A nanobody against the nitrogen fixation protein FixT

The binder covers a patch of the bacterial protein FixT made of beta strands, a short helical turn and a loop, where hydrophobic side chains lie among lysines and acidic residues. Every structure and effect on binding here is a computed estimate, presumably reasonable but never measured.

The target sequence is: MKIILSKSNDTYSVYVPKKDLEESVVDIAPEGGFGGTFTLANGWQLYIEPMDEEPRLPKTLDAKKL

The starting nanobody is: QVQLQESGGGLVQAGGSLRLSCAASGSTSNIKVDGWYRQAPGKLRELVAAITRRGRLIYADSVKGRFTISRDNAKNTVYLQMNSLKAEDTAVYYCNAIAIYGYDEEDYWGQGTQVTVSS

Predicted structure:
């Protein structure tokens, strides 16, 4: 599913168009240079395919809800 | 299906303003997010601004305070008001729509409009 990943004051947030939902990222289990498992404040876990480095944010990404 | 058509690009001096329009046609009721992206030569396409169905606004830090995204639902049109333009804003600007069809998500893109900011 698509998400919009944003960063402000070193805090990540996620908007989920499918659910019209915005949540803060409260934990990251990193894989690669950027990506892996992102835990949202509502308890959702999203998997983002690892990449070499953090992309310019905000950015629309594909994520899998675990 | 959704079709997107941009307009309003052109050449403008630094400090100037432009207003881009993105007219949507087709099955527009499933659109959940409208956005503007830009791509300069040799660079990756980047998100400039997005507006959600509920009116939530997302902006790139580089354009905050200078650009405003808005949506006219009656016209199925999304606007990008660009003020205080800088040379680094020079790019092809694309409008985008994310539509949700049950389990499916689809991106729709316009063909792009050139914005050139002279110093």
């Amino acid at each position: 599913m698509k998400i919009i990943l944003s960063k402000s004051n070193d805090t990540y947030s996620v908007y989920v168009p499918k659910k019209d939902l915005e949540e803060s990222v409260v934990d990251i289990a990193p894989e690669g240079g950027f990506g892996g498992t992102f835990t949202l404040a509502n308890g959702w876990q999203l998997y983002i395919e690892p990449m070499d480095e953090e992309p310019r944010l905000p950015k629309t990404l594909d994520a899998k809800k675990l | 299906q959704v079709q997107l058509q941009e307009s309003g690009g052109g050449l403008v001096q630094a400090g100037g303003s432009l207003r881009l329009s993105c007219a949507a046609s087709g099955s527009t009721s499933n659109i959940k997010v409208d956005g503007w992206y830009r791509q300069a030569p040799g660079k990756l396409r980047e998100l400039v601004a997005a507006i959600t169905r509920r009116g939530r606004l997302i902006y790139a830090d580089s354009v905050k305070g200078r650009f405003t995204i808005s949506r006219d639902n009656a016209k199925n049109t999304v606007y990008l008001q660009m003020n205080s333009l800088k040379a680094e804003d020079t790019a092809v600007y694309y409008c985008n729509a994310i539509a949700i069809y049950g389990y499916d998500e689809e991106d729709y893109w316009g063909q792009g409009t050139q914005v050139t900011v002279s110093s």

Numbering runs sequentially along each chain, without an antibody scheme. At the start, the binder's CDR1 and CDR2 loops meet target Tyr15, CDR2 reaches target Asp20 and Glu22, and CDR3 lies against target Lys2, Pro17 and Lys18. Each mutant is built on the current lead, initially this design, and compared with it.

What happens when binder Arg54 changes to Lys? Predicted binding stays about the same, and the change is not kept. Either side chain at this CDR2 position rests against target Asp20 and forms a salt bridge, so one positive group seems to serve as well as the other.

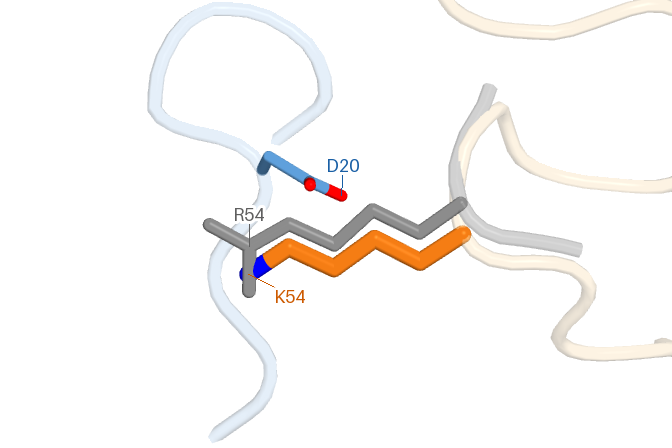
Arg54 to Lys beside target Asp20, with the old side chain gray, the new one orange and target residues blue. Throughout, dashed lines are the polar contacts of just the one model drawn; the text counts only contacts that most of the models share.

What about Arg54 to Lys together with Ile98 to Tyr and Asp107 to Glu in CDR3? This mutant is a better predicted binder and becomes the current lead. Ile98 lay against target Lys2 and Pro17; Tyr98 hydrogen bonds to Lys2 and covers Pro17 and Lys18. Glu107 keeps the salt bridge to Lys2, while Lys54 gives up target Asp20.

The pose shifts, and binder Tyr37 trades its hydrogen bond to target Thr60 for one to Lys2. Since Lys54 alone made little difference, the CDR3 pair probably matters more, though this mutant cannot separate them.

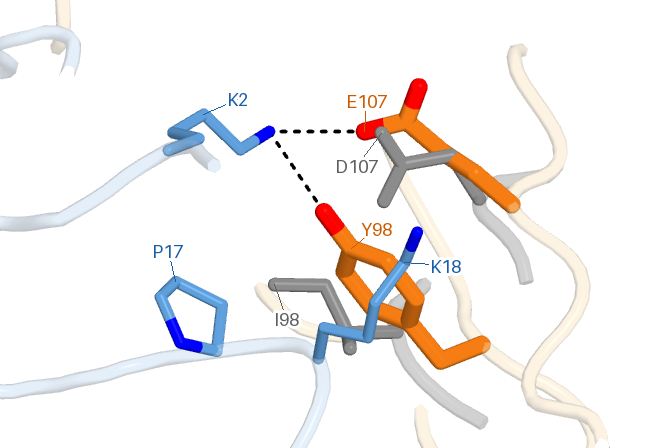
Ile98 to Tyr and Asp107 to Glu near target Lys2, Pro17 and Lys18, with the old binder laid onto the new pose.

How does Lys32 to Arg in the binder's CDR1 fare? It is superior by the score and is carried forward. Lys32 simply leaned on target Asp20. Arg32 keeps that contact and adds hydrogen bonds to target Tyr15 and the backbone of Pro17, probably because its broad guanidinium group can donate in several directions.

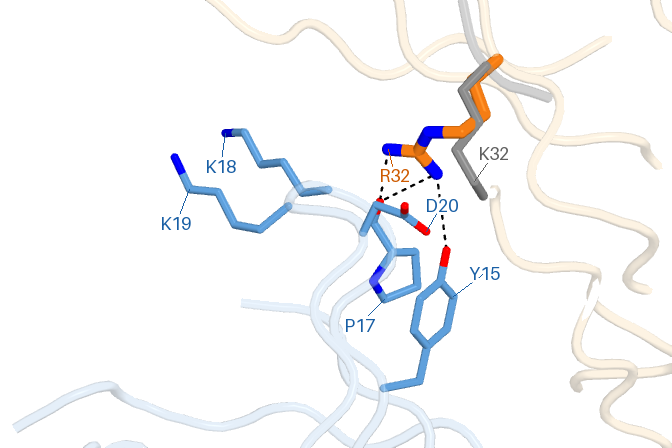
Lys32 to Arg among target Tyr15, Pro17, Lys18, Lys19 and Asp20.

What follows from changing binder Glu107 to Tyr? The result is a far poorer predicted binder, and it is dropped. Glu107 formed a salt bridge with target Lys2, which neutral tyrosine cannot do. The mutant has no reliable modelled pose, so blaming the lost charge is an inference.

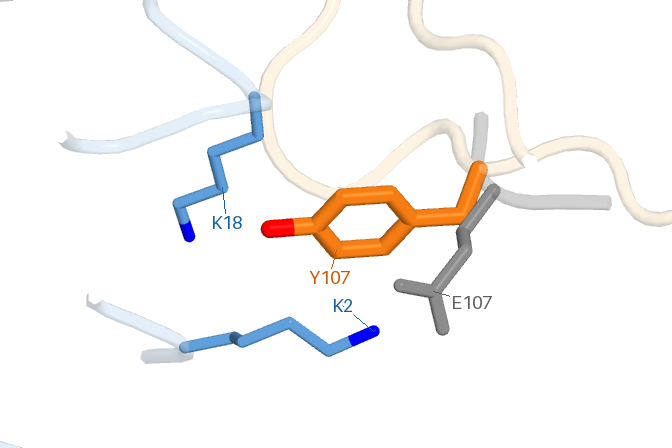
Glu107 to Tyr near target Lys2 and Lys18.

What do Ala50 to Glu, Ile51 to Lys and Tyr59 to Gln do in the binder's CDR2? Together they are far inferior by the score and are discarded. The original residues only grazed the target. Glu50 now presses against target Ile4, Tyr15 and Pro17, Lys51 finds no lasting partner, and Gln59 still just brushes Pro58. Binder Arg32 loses its hydrogen bond to Tyr15. Placing a charge on that hydrophobic surface may be costly, but no single change is isolated.

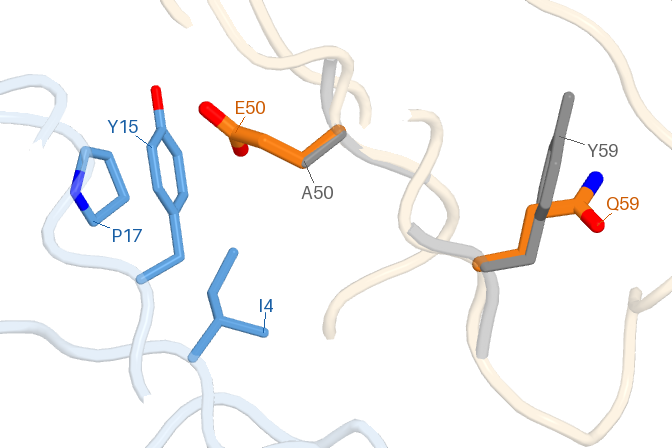
Ala50 to Glu and Tyr59 to Gln, with target Ile4, Tyr15 and Pro17.

What if binder Glu107 changes to Asp? The mutant is a much poorer predicted binder, so Glu stays. The charge is the same, but the side chain is a carbon shorter and no dependable pose emerges. Asp reached target Lys2 in the starting design, which suggests that the shifted pose needs the longer acid.

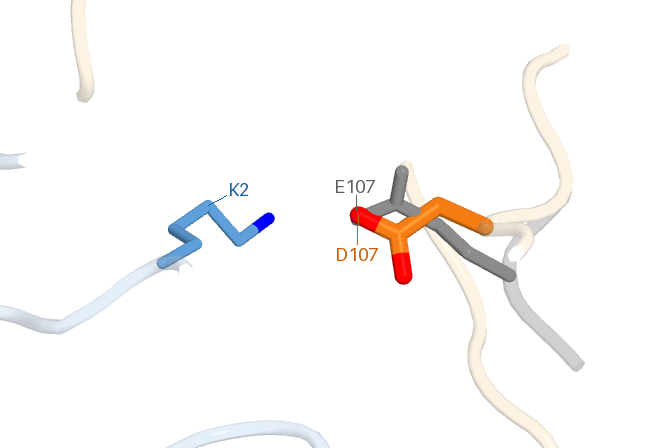
Glu107 to Asp near target Lys2, with the mutant laid onto the earlier design's pose.

What comes of Arg53 to Gly in the binder's CDR2? This is a better predicted binder and takes over as the current lead. Arg53 held target Asp20 through a salt bridge and a backbone hydrogen bond, and Gly53 keeps only the latter. Nearby, binder Arg56 gains a hydrogen bond to target Ser13 and contact with Glu22. Glycine may let the loop settle more comfortably, outweighing the lost charge pair.

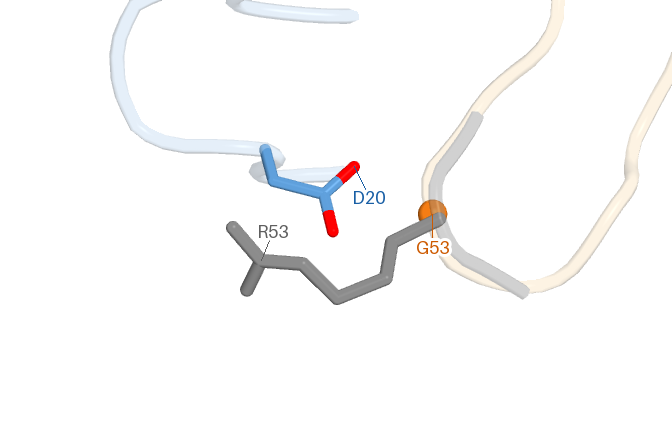
Arg53 to Gly beside target Asp20.

How does the binder respond to Arg32 to Ser, Asp34 to Ala and Ala50 to Met? It is about level by the score, and the current lead stands. The shortened CDR1 residues let go of the target, losing Arg32's hydrogen bonds and Asp34's salt bridge to target Lys2. Meanwhile Met50 spreads over target Ile4, Tyr15 and Pro17, and binder Val33 meets Pro17 and Asp20. Hydrophobic contact may be making up for the lost polar bonds.

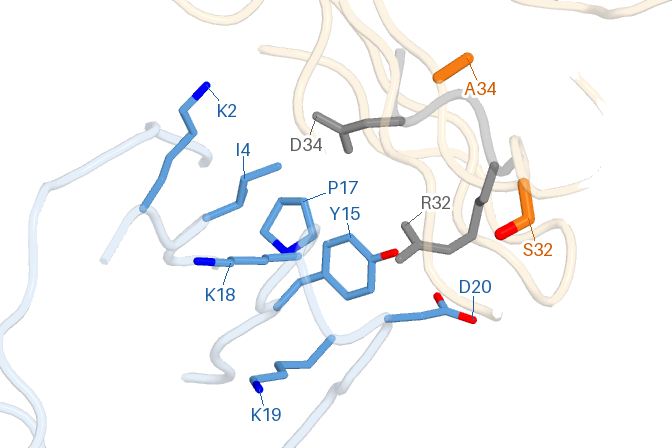
Arg32 to Ser and Asp34 to Ala, with target residues including Lys2, Tyr15, Pro17 and Asp20.

What is the effect of binder Tyr98 to Thr? It gives a far poorer predicted binder and is set aside. Thr98 still touches target Pro17 and Lys18, but the hydrogen bond to Lys2 disappears, as do binder Asp34's contacts with Lys2 and Pro17. A small side chain probably fills this space too sparsely to support its neighbours.

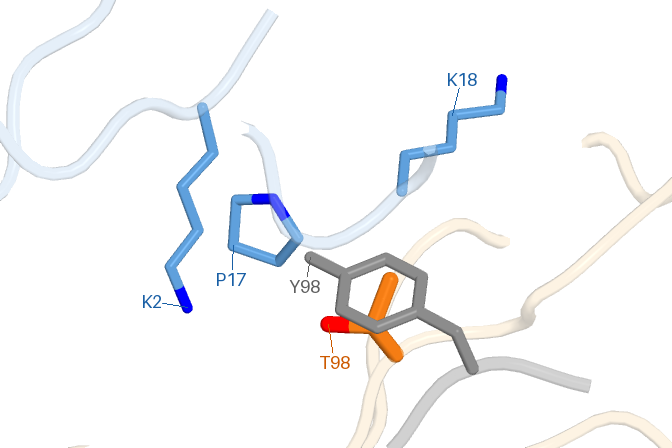
Tyr98 to Thr facing target Lys2, Pro17 and Lys18.

And binder Tyr98 to Arg? This mutant is greatly inferior by the score and is not kept. It cannot be placed on the target with confidence. A plausible reason is that it replaces a neutral ring with a positive charge between target Lys2 and Lys18.

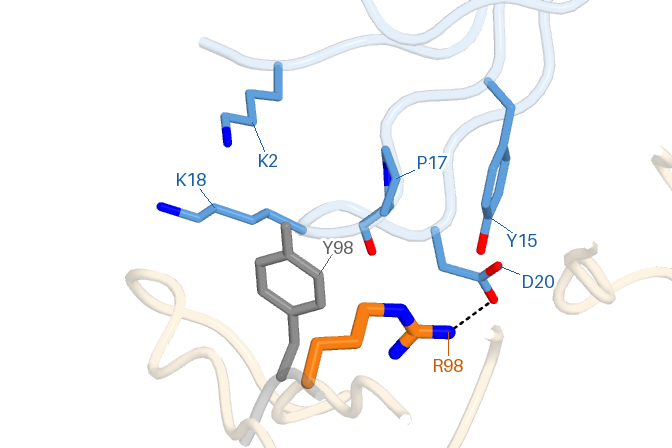
Tyr98 to Arg, with target Lys2, Tyr15, Pro17, Lys18 and Asp20.

What happens with binder Thr52 to Pro, Ile58 to Tyr and Glu105 to Trp? The combination is a much poorer predicted binder and is dropped. In the current lead, Thr52 lies on target Tyr15 and hydrogen bonds to Glu22, Ile58 fits against Ile4, Tyr15 and Pro58, and Glu105 pairs with Lys19. The changes remove a hydroxyl, add bulk and erase a charge, but with no trustworthy pose the cause remains open.

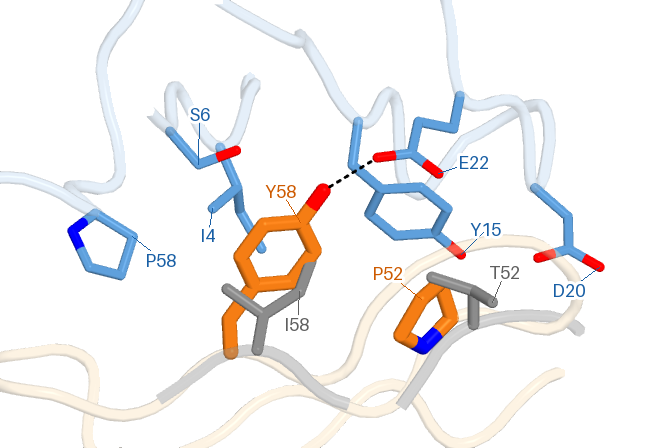
Ile58 to Tyr and Thr52 to Pro, with target residues including Ile4, Tyr15, Glu22 and Pro58.

How does binder Tyr98 to Leu compare? It is far inferior by the score, and Tyr remains. Leu98 touches target Lys2 and Pro17 but no longer reaches Lys18 or offers a hydrogen bond. Binder Asp34 and Tyr37 also lose their bonds to Lys2. Hydrophobic character alone seems insufficient here.

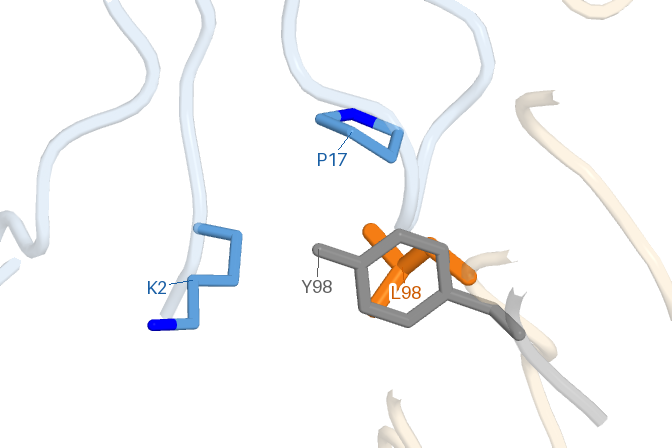
Tyr98 to Leu near target Lys2 and Pro17, with the old binder laid onto the new pose.

What about binder Tyr98 to Trp? It is an equally good predicted binder, or nearly so, and the current lead is retained. Trp98 covers target Pro17 and Lys18 without hydrogen bonding to Lys2, and the surrounding contacts hold. Set beside Thr, Arg and Leu, this suggests that a large aromatic ring matters more than tyrosine's hydroxyl.

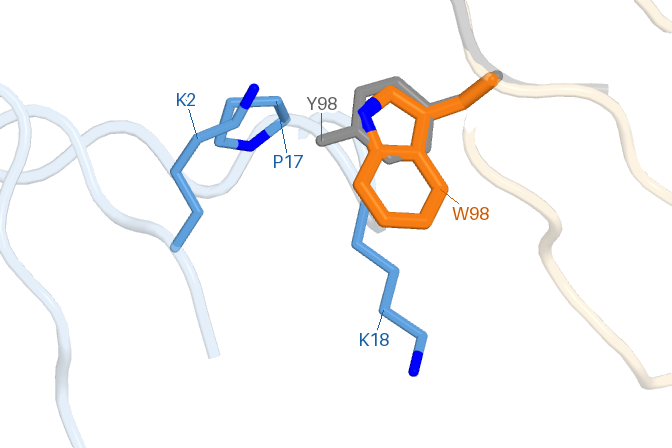
Tyr98 to Trp facing target Lys2, Pro17 and Lys18.

What results from binder Thr52 to Asn, Lys54 to Arg and Tyr103 to Phe? The mutant is a poorer predicted binder and is left behind. Asn52 stays on target Tyr15 but loses the hydrogen bond to Glu22, and binder Arg56 loses its bond to target Ser13. Position 54 hardly meets the target in either form, and 103 has no stable contact. That makes position 52 the likeliest cause, though it is not tested alone.

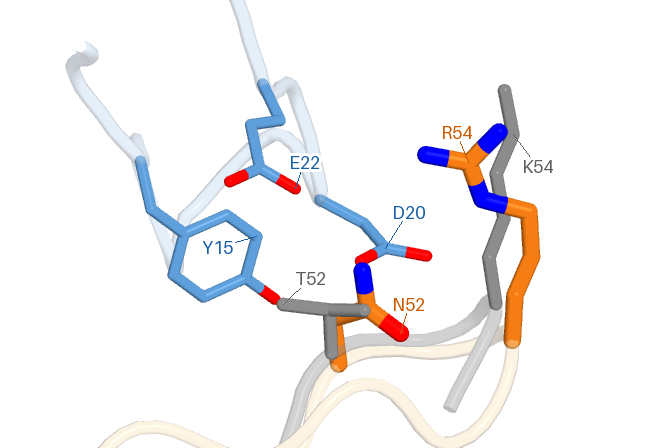
Thr52 to Asn and Lys54 to Arg near target Tyr15, Asp20 and Glu22.

How do binder Ile51 to Leu, Gly53 to Leu and Tyr98 to Asn turn out? They are far inferior by the score and are discarded, with no convincing pose to inspect. Ile51 only skimmed target Tyr15, and Gly53 bonded to Asp20 through its backbone. Removing the ring at 98 from target Pro17 and Lys18 could be enough, judging by the single changes there, but the leucines may contribute.

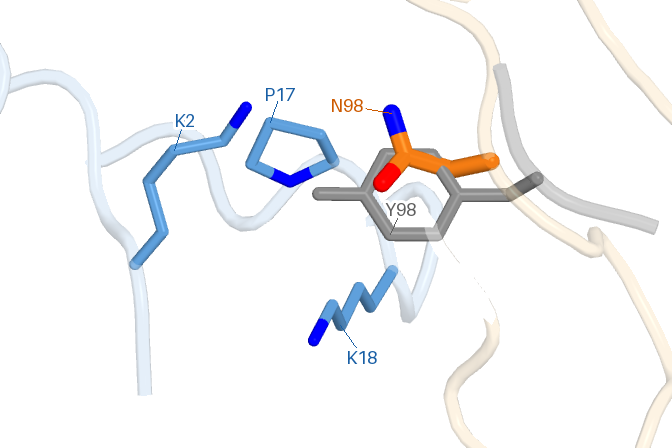
Tyr98 to Asn near target Lys2, Pro17 and Lys18.

What does binder Glu107 to Asp do with Gly53 in place? It is again a far poorer predicted binder, and Glu is kept. This time there is a pose to examine: Asp107 makes only glancing contact with target Lys2, and binder Glu105 loses its salt bridge to target Lys19. This supports the inference that reach matters as well as charge.

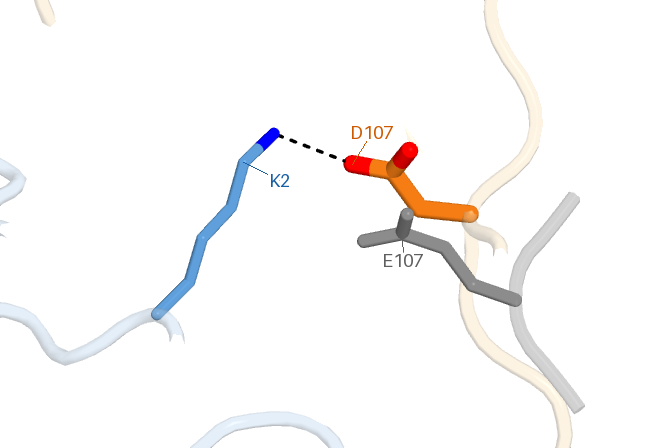
Glu107 to Asp beside target Lys2.

The best design overall carries Lys32 to Arg, Arg53 to Gly, Arg54 to Lys, Ile98 to Tyr and Asp107 to Glu. It is a far better predicted binder than the start, with a confidently modelled interface.

Its sequence is: QVQLQESGGGLVQAGGSLRLSCAASGSTSNIRVDGWYRQAPGKLRELVAAITGKGRLIYADSVKGRFTISRDNAKNTVYLQMNSLKAEDTAVYYCNAYAIYGYDEEEYWGQGTQVTVSS

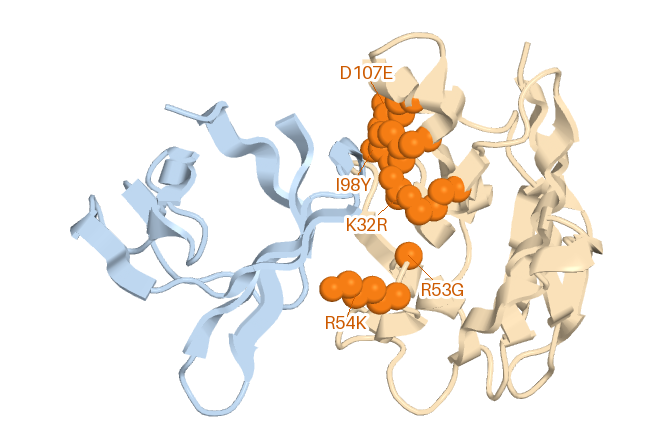
The final complex, with the target pale blue, the binder pale orange and side chains that differ from the start as orange spheres.

So what does FixT want from a binder? The predictions favor surrounding target Lys2 with acids and hydrogen bond acceptors, here binder Asp34, Tyr37, Asn96, Tyr98 and Glu107. The clearest preferences are for the reach of glutamate at binder position 107 and for a large aromatic, Tyr or Trp, at 98, over target Pro17 and Lys18.

Elsewhere, the predictions favor binder Arg32 against target Tyr15, Pro17 and Asp20, although a mutant combining Ser32, Ala34 and Met50 does about as well. In CDR2 they favor Gly over Arg at 53 and, less certainly, Thr at 52 beside target Glu22. Binder Leu47 and Ile58 cover target Ile4 and Pro58, and binder Glu105 pairs with target Lys19, though none is tested alone.

The predictions argue against Asp or Tyr at binder position 107 in this pose, against small, aliphatic or positive side chains at 98, and tentatively against an acid at 50, where the target's surface is hydrophobic.